Nanobody design against a response regulatory domain-containing protein

The target, a response regulatory domain-containing protein from the Cyanobacteriota/Melainabacteria group, possibly one domain of it: MASILIIDDSAVQRVILRKILEKEGHDIIGDSSSGQDAIKLYKETKPDIVILDIVLYDANGIAILDELMNYDKQANVIMCSCTALRNVIAESIQLGAKGFMVKPVKSHLLLKTINKIMETNKSINESKNIS

The starting nanobody, numbered sequentially along its chain: QVQLVESGGGLVQAGGSLRLSCAASGRTDSLKYMGWFRQAPGKEREFVAAIRLGLGLTYYADSVKGRFTISRDNAKNTVYLQMNSLKPEDTAVYYCAAVGDPLVDIDIPSEYDYWGQGTQVTVSS

In silico complex, binder last:
């Protein structure tokens, strides 16, 4: 189970994501259509994962990713986009995104990515306890 | 409000090398991508290479991978295209281009806001 913040300006997309994630027992602890709200909502909700749309009506999702990673180096951000432009994917990964998904989002790929992130976080914590 | 000036073109034998330069001036701090396109006679302008300013990520057309290298010198606001193992089919006018929007398709000429005048590269067999 992960706590999830959704930033996407499509109400239909937010409903689709919510249905996929809640069916699998994940908790949507915030959602917004506004990229300018993203850092504020991140601070308030402290989510395990952020699902962030690249193109938002009020913001550039790549810039929001950069701001989030500068605020919290441990933030787990999955980018979401209508297109799979190679340069946008490469920039997202270099800035610290943990995943990149192309709309329409396939539920099995989203859930697999979330599970991988949560498993990695568990492994990191176990390594710190050993050392 | 951005000016691009290419240099370094010329005539070279097949298998040879050339280095193109593109000097940017004006309000260059807003630029996100700089790159190179080329246009052979009777053909459309095609993507050659691009570099993400700041992050340094580089991108190449399949036809030039392994032969061409794009690089930059931030101190001089200059982008270079090192062209090695040149072939006659590399003959074209080479254009420098730049854009401030990071969410563009870097392969597409119409996505770029600023263009240089072009420099001729001729590769003889």
């Amino acid at each position: 189970m992960a706590s999830i913040l959704i930033i996407d300006d499509s109400a239909v997309q937010r409903v689709i994501l919510r249905k996929i994630l809640e069916k699998e027992g994940h908790d949507i602890i915030g959602d917004s259509s506004s990229g300018q709200d993203a850092i504020k909502l991140y601070k308030e909700t402290k989510p395990d994962i952020v699902i962030l749309d690249i193109v938002l009506y009020d913001a550039n999702g790549i810039a929001i990713l950069d701001e989030l990673m500068n605020y919290d180096k441990q933030a787990n951000v999955i980018m979401c986009s209508c297109t799979a432009l190679r340069n946008v994917i490469a920039e997202s990964i270099q800035l610290g995104a943990k995943g990149f998904m192309v709309k329409p989002v396939k539920s099995h790929l989203l859930l697999k990515t979330i599970n991988k992130i949560m498993e990695t976080n568990k492994s990191i914590n176990e390594s710190k306890n050993i050392s | 409000q951005v000016q691009l000036v290419e240099s370094g073109g010329g005539l070279v034998q097949a298998g040879g090398s050339l280095r193109l330069s593109c000097a940017a001036s004006g309000r260059t701090d807003s630029l996100k991508y700089m790159g190179w396109f080329r246009q052979a006679p009777g053909k459309e302008r095609e993507f050659v290479a691009a570099i993400r300013l700041g992050l340094g990520l580089t991108y190449y057309a399949d036809s030039v991978k392994g032969r061409f290298t794009i690089s930059r010198d931030n101190a001089k606001n200059t982008v270079y295209l090192q062209m090695n193992s040149l072939k006659p089919e590399d003959t074209a006018v080479y254009y420098c281009a730049a854009v401030g929007d990071p969410l563009v398709d870097i392969d597409i000429p119409s996505e770029y806001d600023y263009w240089g005048q072009g420099t001729q590269v001729t590769v003889s067999s």

All structures here were modelled, so every effect on binding is a prediction rather than a measurement.

Mutant 1. Leu57→Trp made predicted binding weaker. In the binder's CDR2, Leu57 had rested against Ala90, Glu91 and Gln94 on a target helix. With the larger indole there, the nanobody could not be placed reliably, which left the cause uncertain. The starting sequence remained the working design.

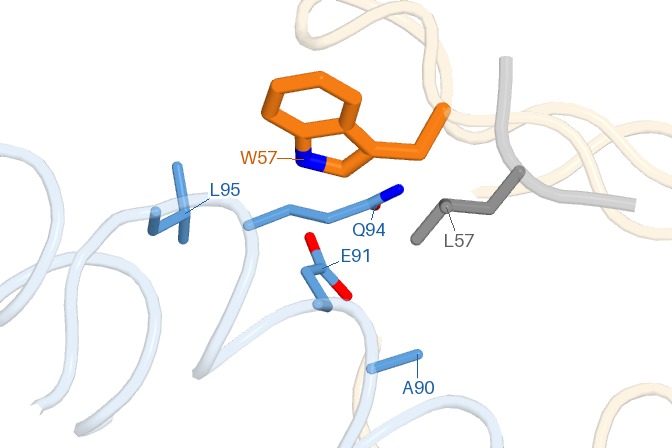
Leu57→Trp beside the target's Ala90, Glu91, Gln94 and Leu95, with the old side chain gray, the new one orange and target residues blue. In every panel, a dashed line is a polar contact in that particular model; a bond that most other predictions lack is treated as absent in the text.

Mutant 2. With Asp101→Leu + Pro102→Tyr + Asp107→Glu, all in CDR3, computed binding went down. Asp101 had made no steady contact, Pro102 had grazed the target's Asn60, Asn87, Val88 and Glu91, and Asp107 had formed a salt bridge with its Arg86. No dependable binding arrangement emerged, so the loss could not be assigned to any one mutation.

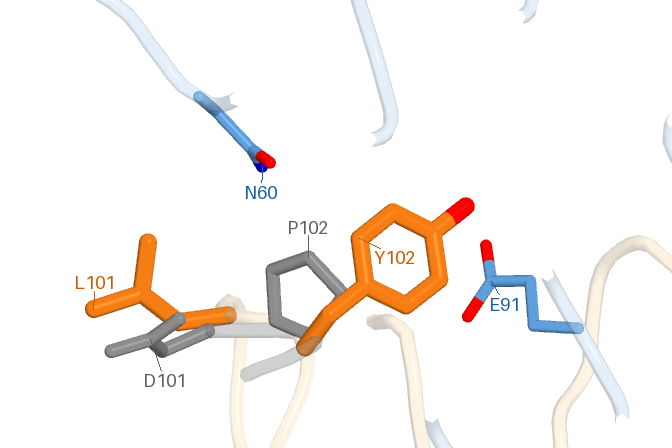
Asp101→Leu + Pro102→Tyr, laid onto the earlier design's pose, near the target's Asn60 and Glu91.

Mutant 3. Pro102→Tyr alone had a negative predicted effect. Tyrosine offers more surface than the lightly touching proline, but it also removes a constraint on the backbone, which may have loosened CDR3. The modelled complex was too uncertain to test that idea.

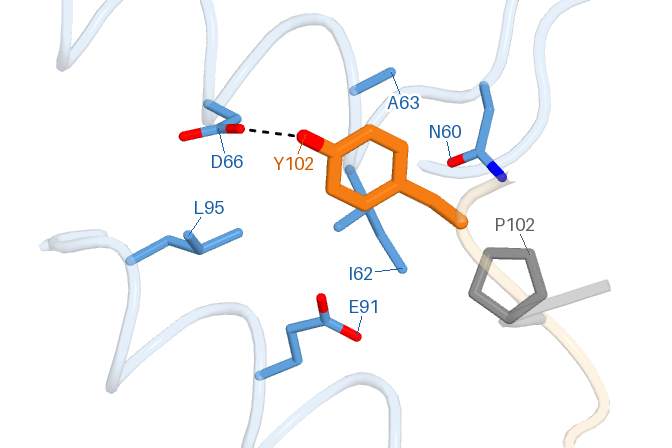
Pro102→Tyr among the target's Asn60, Ile62, Ala63, Asp66, Glu91 and Leu95.

Mutant 4. Leu55→Tyr was inferior by the score. This CDR2 leucine had lain against the target's Glu91 and made a backbone hydrogen bond to its Gln94. The model gave no trustworthy placement for the mutant, so whether the ring or its hydroxyl mattered was unclear.

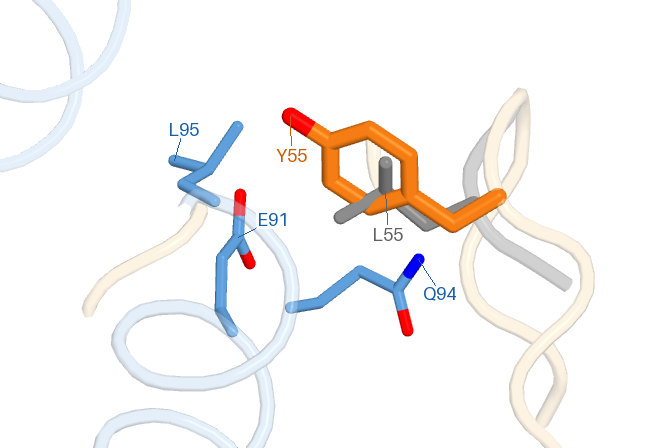
Leu55→Tyr next to the target's Glu91, Gln94 and Leu95.

Mutant 5. Tyr59→Glu + Leu103→Gln lowered computed binding. Tyr59 in CDR2 had leaned on the target's Asn87, while Leu103 in CDR3 had met its Ile54, Asn60 and Val88. Polar replacements plausibly suited these packing roles less well, but both changed together and the mutant's position on the target was unresolved.

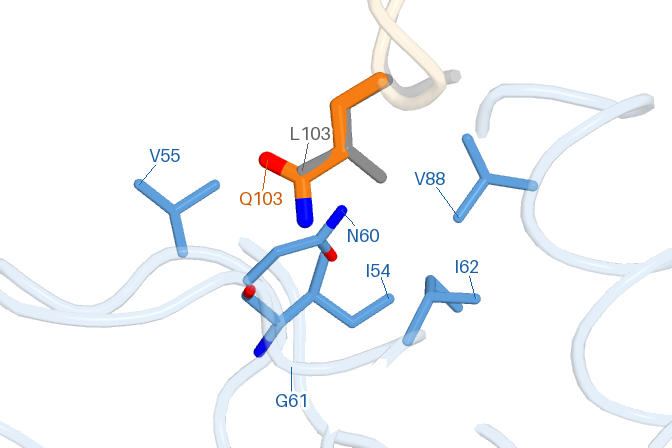
Leu103→Gln, laid onto the earlier design's pose, with the target's Ile54, Val55, Asn60, Gly61, Ile62 and Val88.

Mutant 6. Arg52→His + Leu57→Val, both in CDR2, left predicted binding about the same. His52 still touched the target's Glu91 but lacked arginine's salt bridge, and the shorter Val57 reached only its Gln94. Leu55 also lost its backbone hydrogen bond. In apparent compensation, the binder's Tyr33 settled against Glu91, and its Tyr59 formed hydrogen bonds to Glu91 and the backbone of Asn87. The starting sequence stayed in place.

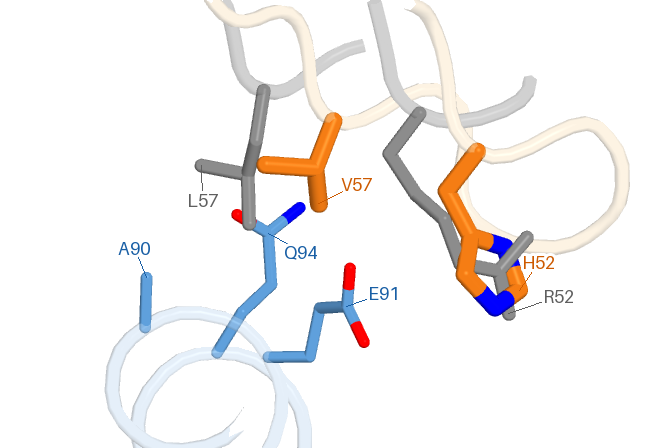
Arg52→His + Leu57→Val facing the target's Ala90, Glu91 and Gln94.

Mutant 7. For Tyr33→Pro, the predicted effect was negative. This CDR1 tyrosine had both touched and hydrogen-bonded to the target's Asn87. Proline has neither its reach nor its hydroxyl and might distort the backbone, although the complex was too poorly defined to separate these explanations.

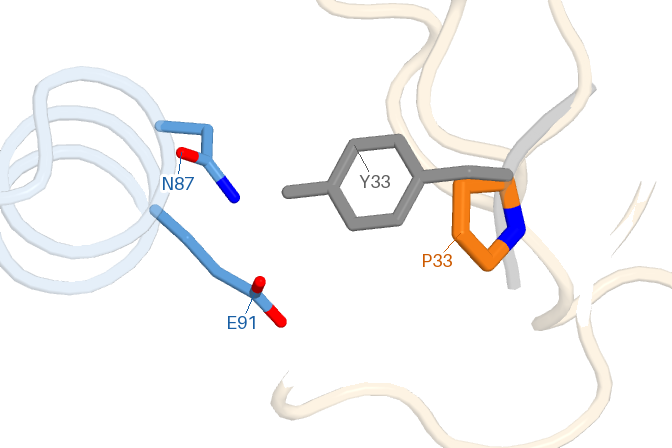
Tyr33→Pro, laid onto the earlier design's pose, near the target's Asn87 and Glu91.

Mutant 8. Ile106→Leu + Asp107→Glu + Asp113→Asn gave weaker predicted binding. Within CDR3, Ile106 had sat against the target's Asn87 and Asp107 had paired with its Arg86, while Asp113 had no lasting contact. The mutations were chemically mild, yet no reliable placement was found, and the contacts did not explain why.

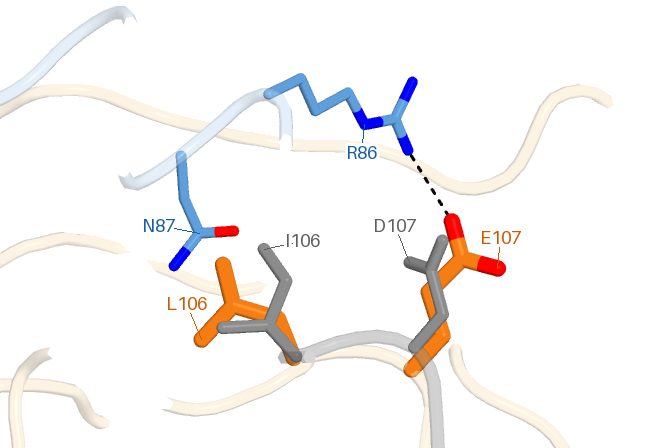
Ile106→Leu + Asp107→Glu beside the target's Arg86 and Asn87.

Mutant 9. With Leu55→Phe + Leu57→Trp + Pro102→Tyr, computed binding went up sharply, and this became the working design. Tyr102 spread across the target's Ile62, Ala63, Asp66, Glu91 and Leu95, hydrogen-bonding to Asp66 and, through a backbone interaction, to Asn60. A ring with a polar tip seemed well suited to this partly hydrophobic, partly acidic surface. Trp57 covered the same target residues as the leucine had, while Phe55 rested on Gln94, giving up the Glu91 contact and the backbone hydrogen bond. Elsewhere in the binder, Leu103 traded its contacts with Ile54 and Val88 for a backbone hydrogen bond to Asn87, Val104 reached Ile54, and Tyr33 lost its hydrogen bond to Asn87. Trp57 and Tyr102 had each been unfavorable alone, so the gain apparently depended on the combination, with Phe55's share unknown.

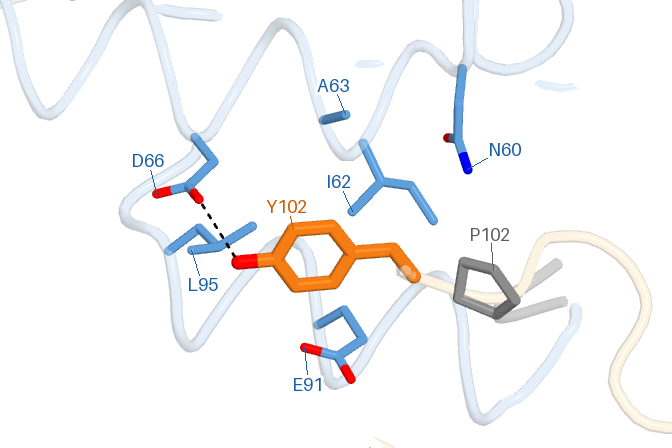
Pro102→Tyr with the target's Asn60, Ile62, Ala63, Asp66, Glu91 and Leu95.

Mutant 10. Phe55→Trp + Trp57→His made predicted binding much weaker. Trp55 added contacts with the target's Glu91 and Leu95, but His57 lost Ala90 and Glu91 and kept only Gln94. The binder's Arg52 also stopped lying against Glu91. Extra bulk at 55 apparently could not replace broad coverage at 57, though Trp55 may itself have been disruptive.

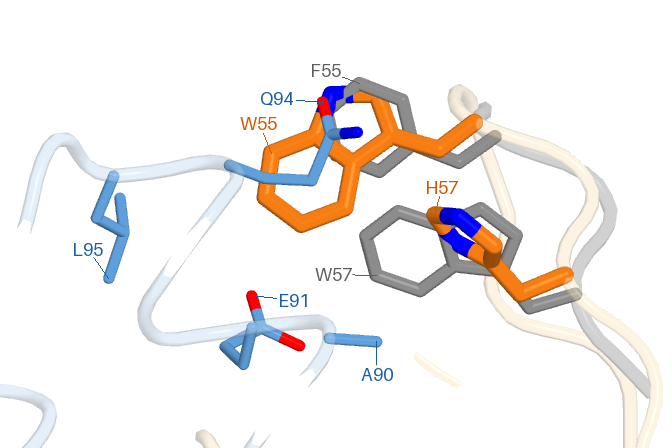
Phe55→Trp + Trp57→His along the target's Ala90, Glu91, Gln94 and Leu95.

Mutant 11. Thr58→Gln + Val104→Tyr was inferior to the working design by the score. In CDR3, Tyr104 extended from the target's Ile54 to its Val55 and Asn60 and made a backbone hydrogen bond to Asn87, while the binder's Asp105 moved against Leu85. In CDR2, Thr58's backbone hydrogen bond to the target's Arg86 gave way to a glancing contact. That loss may have outweighed the gains, or the ring may have fitted poorly.

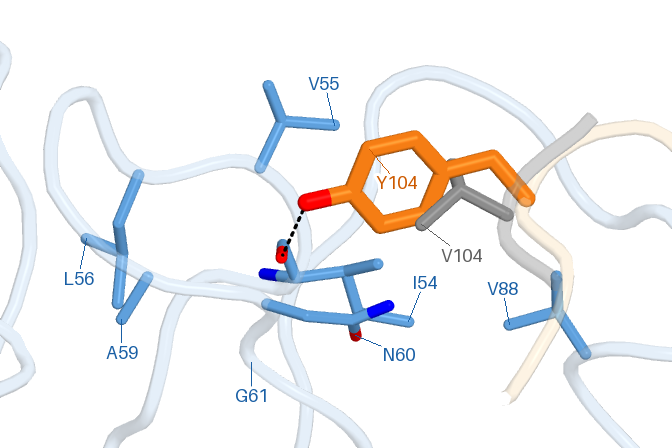
Val104→Tyr near the target's Ile54, Val55, Leu56, Ala59, Asn60, Gly61 and Val88.

Mutant 12. Val104→Ile made predicted binding stronger and was carried forward. Isoleucine kept the contact with the target's Ile54, reached its Val55 and Asn60, and made a backbone hydrogen bond to Asn87. One extra carbon probably filled this largely hydrophobic loop surface better. Tyr104 had touched the same residues in mutant 11, a reminder that added contacts alone did not ensure a better design.

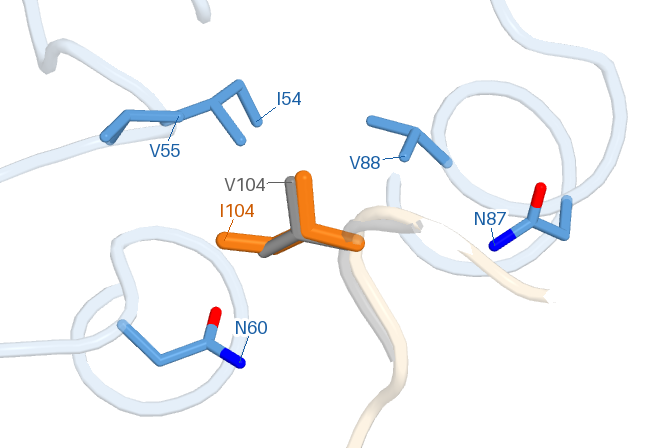
Val104→Ile with the target's Ile54, Val55, Asn60, Asn87 and Val88.

Mutant 13. Tyr112→Trp had an essentially neutral predicted effect. Neither aromatic side chain at this CDR3 position made steady contact with the target, consistent with the lack of change. The working design kept its tyrosine.

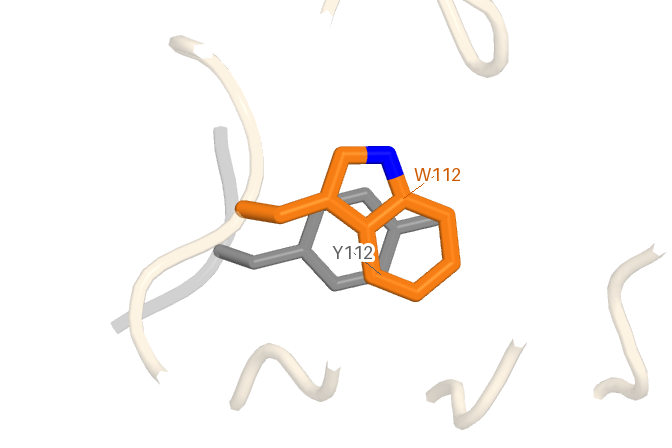
Tyr112→Trp, with no target residue close enough to be drawn.

Mutant 14. Asp105→Phe + Tyr112→Trp raised computed binding, and both mutations entered the working design. Asp105 had only brushed the target's Leu85, whereas Phe105 lay against both Leu85 and Val55. Trp112 again stayed clear of the target and had been neutral alone. The gain therefore most likely came from replacing a carboxylate with a nonpolar ring beside those hydrophobic loop residues.

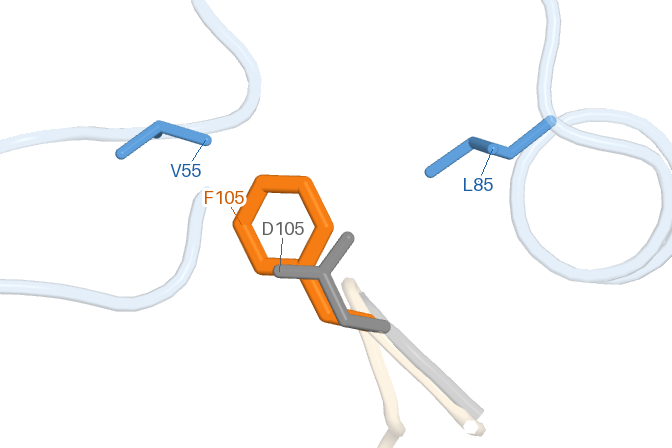
Asp105→Phe beside the target's Val55 and Leu85.

Mutant 15. Under Tyr102→Asn + Ile104→Gln + Ile106→Tyr, computed binding went down steeply. Small polar and flexible polar side chains replaced the tyrosine spanning the target's Ile62 and Leu95 and the isoleucine on its Ile54 and Val55, while a bulkier ring took the position beside Asn87. Lost hydrophobic packing was a plausible cause, but the mutant could not be positioned with any certainty.

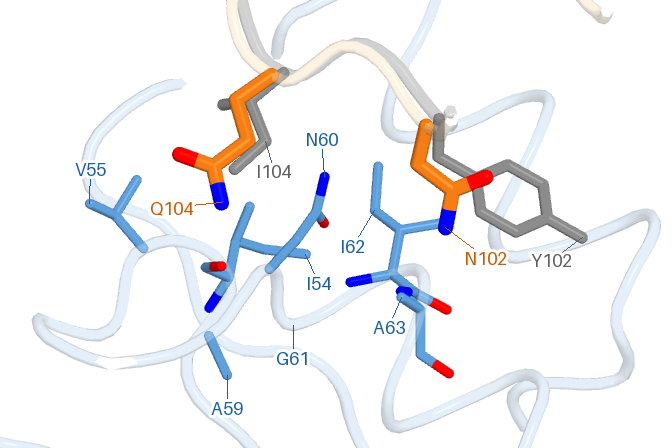
Tyr102→Asn + Ile104→Gln, laid onto the earlier design's pose, with the target's Ile54, Val55, Ala59, Asn60, Gly61, Ile62 and Ala63.

Mutant 16. Trp57→Leu + Tyr102→Pro + Ile104→Val had a strongly negative predicted effect. These reversions removed the indole on the target's Ala90, Glu91 and Gln94, the hydroxyl near its Asp66 and the extra carbon near its Val55. No credible complex formed in the model. Phe55 and Phe105 were evidently not enough without these residues, whose individual shares remained unknown.

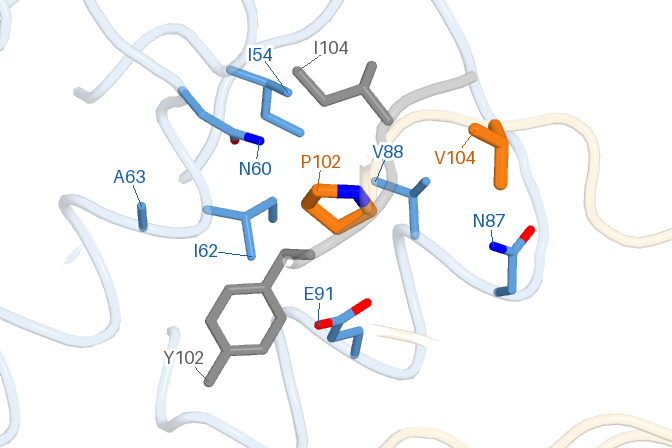
Tyr102→Pro + Ile104→Val near the target's Ile54, Asn60, Ile62, Ala63, Asn87, Val88 and Glu91.

Mutant 17. Phe55→Met + Ile104→Val was far inferior by the score. Met55 still touched the target's Gln94, but Val104 retreated to Ile54, losing Val55, Asn60 and the backbone hydrogen bond to Asn87. This mirrored mutant 12, although exchanging a rigid ring for flexible methionine may also have contributed.

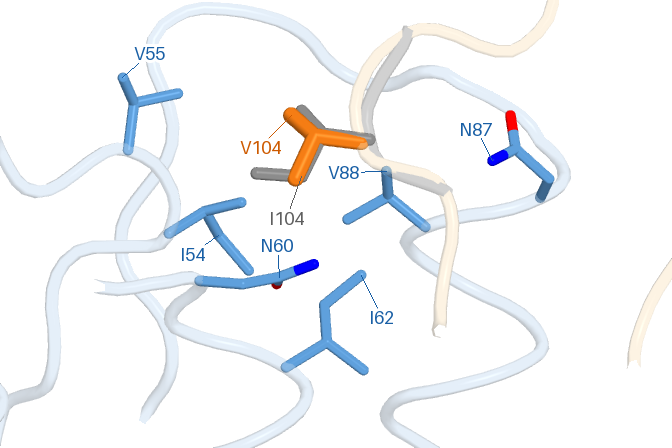
Ile104→Val among the target's Ile54, Val55, Asn60, Ile62, Asn87 and Val88.

Mutant 14 was the best design overall, with a confidently modelled interface and much stronger predicted binding than the start. It carried Leu55→Phe + Leu57→Trp + Pro102→Tyr + Val104→Ile + Asp105→Phe + Tyr112→Trp.

Its sequence: QVQLVESGGGLVQAGGSLRLSCAASGRTDSLKYMGWFRQAPGKEREFVAAIRLGFGWTYYADSVKGRFTISRDNAKNTVYLQMNSLKPEDTAVYYCAAVGDYLIFIDIPSEWDYWGQGTQVTVSS

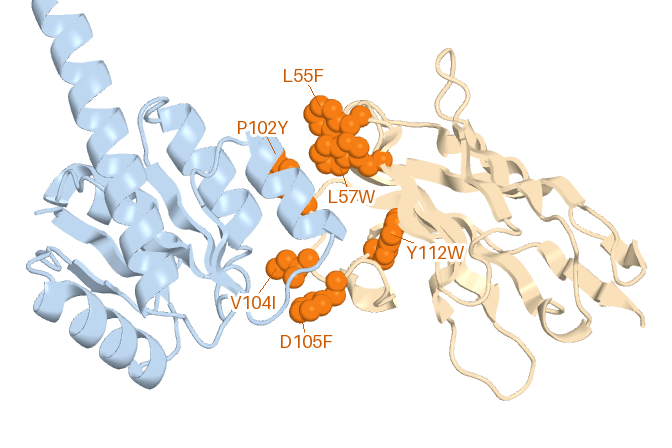
The whole final complex, with the target pale blue, the binder pale orange and side chains that differ from the start as orange spheres.

Against this target, the predictions favored large nonpolar side chains supported by hydrogen bonds. In the binder's CDR3, they favored tyrosine at 102, covering the target's Ile62, Ala63 and Leu95 while hydrogen-bonding to Asp66; isoleucine at 104, on Ile54, Val55 and Asn60; and phenylalanine at 105, on Val55 and Leu85. In CDR2, they favored Phe55 and Trp57 along the target helix bearing Ala90, Glu91 and Gln94. Those two and Tyr102 are best kept as a set, since neither Trp57 nor Tyr102 helped alone.

The target's Asn87 and Glu91 were the main polar anchors in the final model. Asn87 made backbone hydrogen bonds with the binder's Leu103 and Ile104 and was flanked by its Tyr59 and Ile106. Glu91 took a hydrogen bond from the binder's Tyr33 and a salt bridge from its Arg52, though an early mutant lost that bridge at no net predicted cost. Position 112 accepted either tyrosine or tryptophan.

The predictions argued against proline at 33 and against returning to valine at 104. Less firmly, because these mutations came in groups, they disfavored shrinking Tyr102 or Trp57, replacing Phe55 or Thr58, and putting glutamine at 103 or 104, where the binder faced the target's hydrophobic loop surface.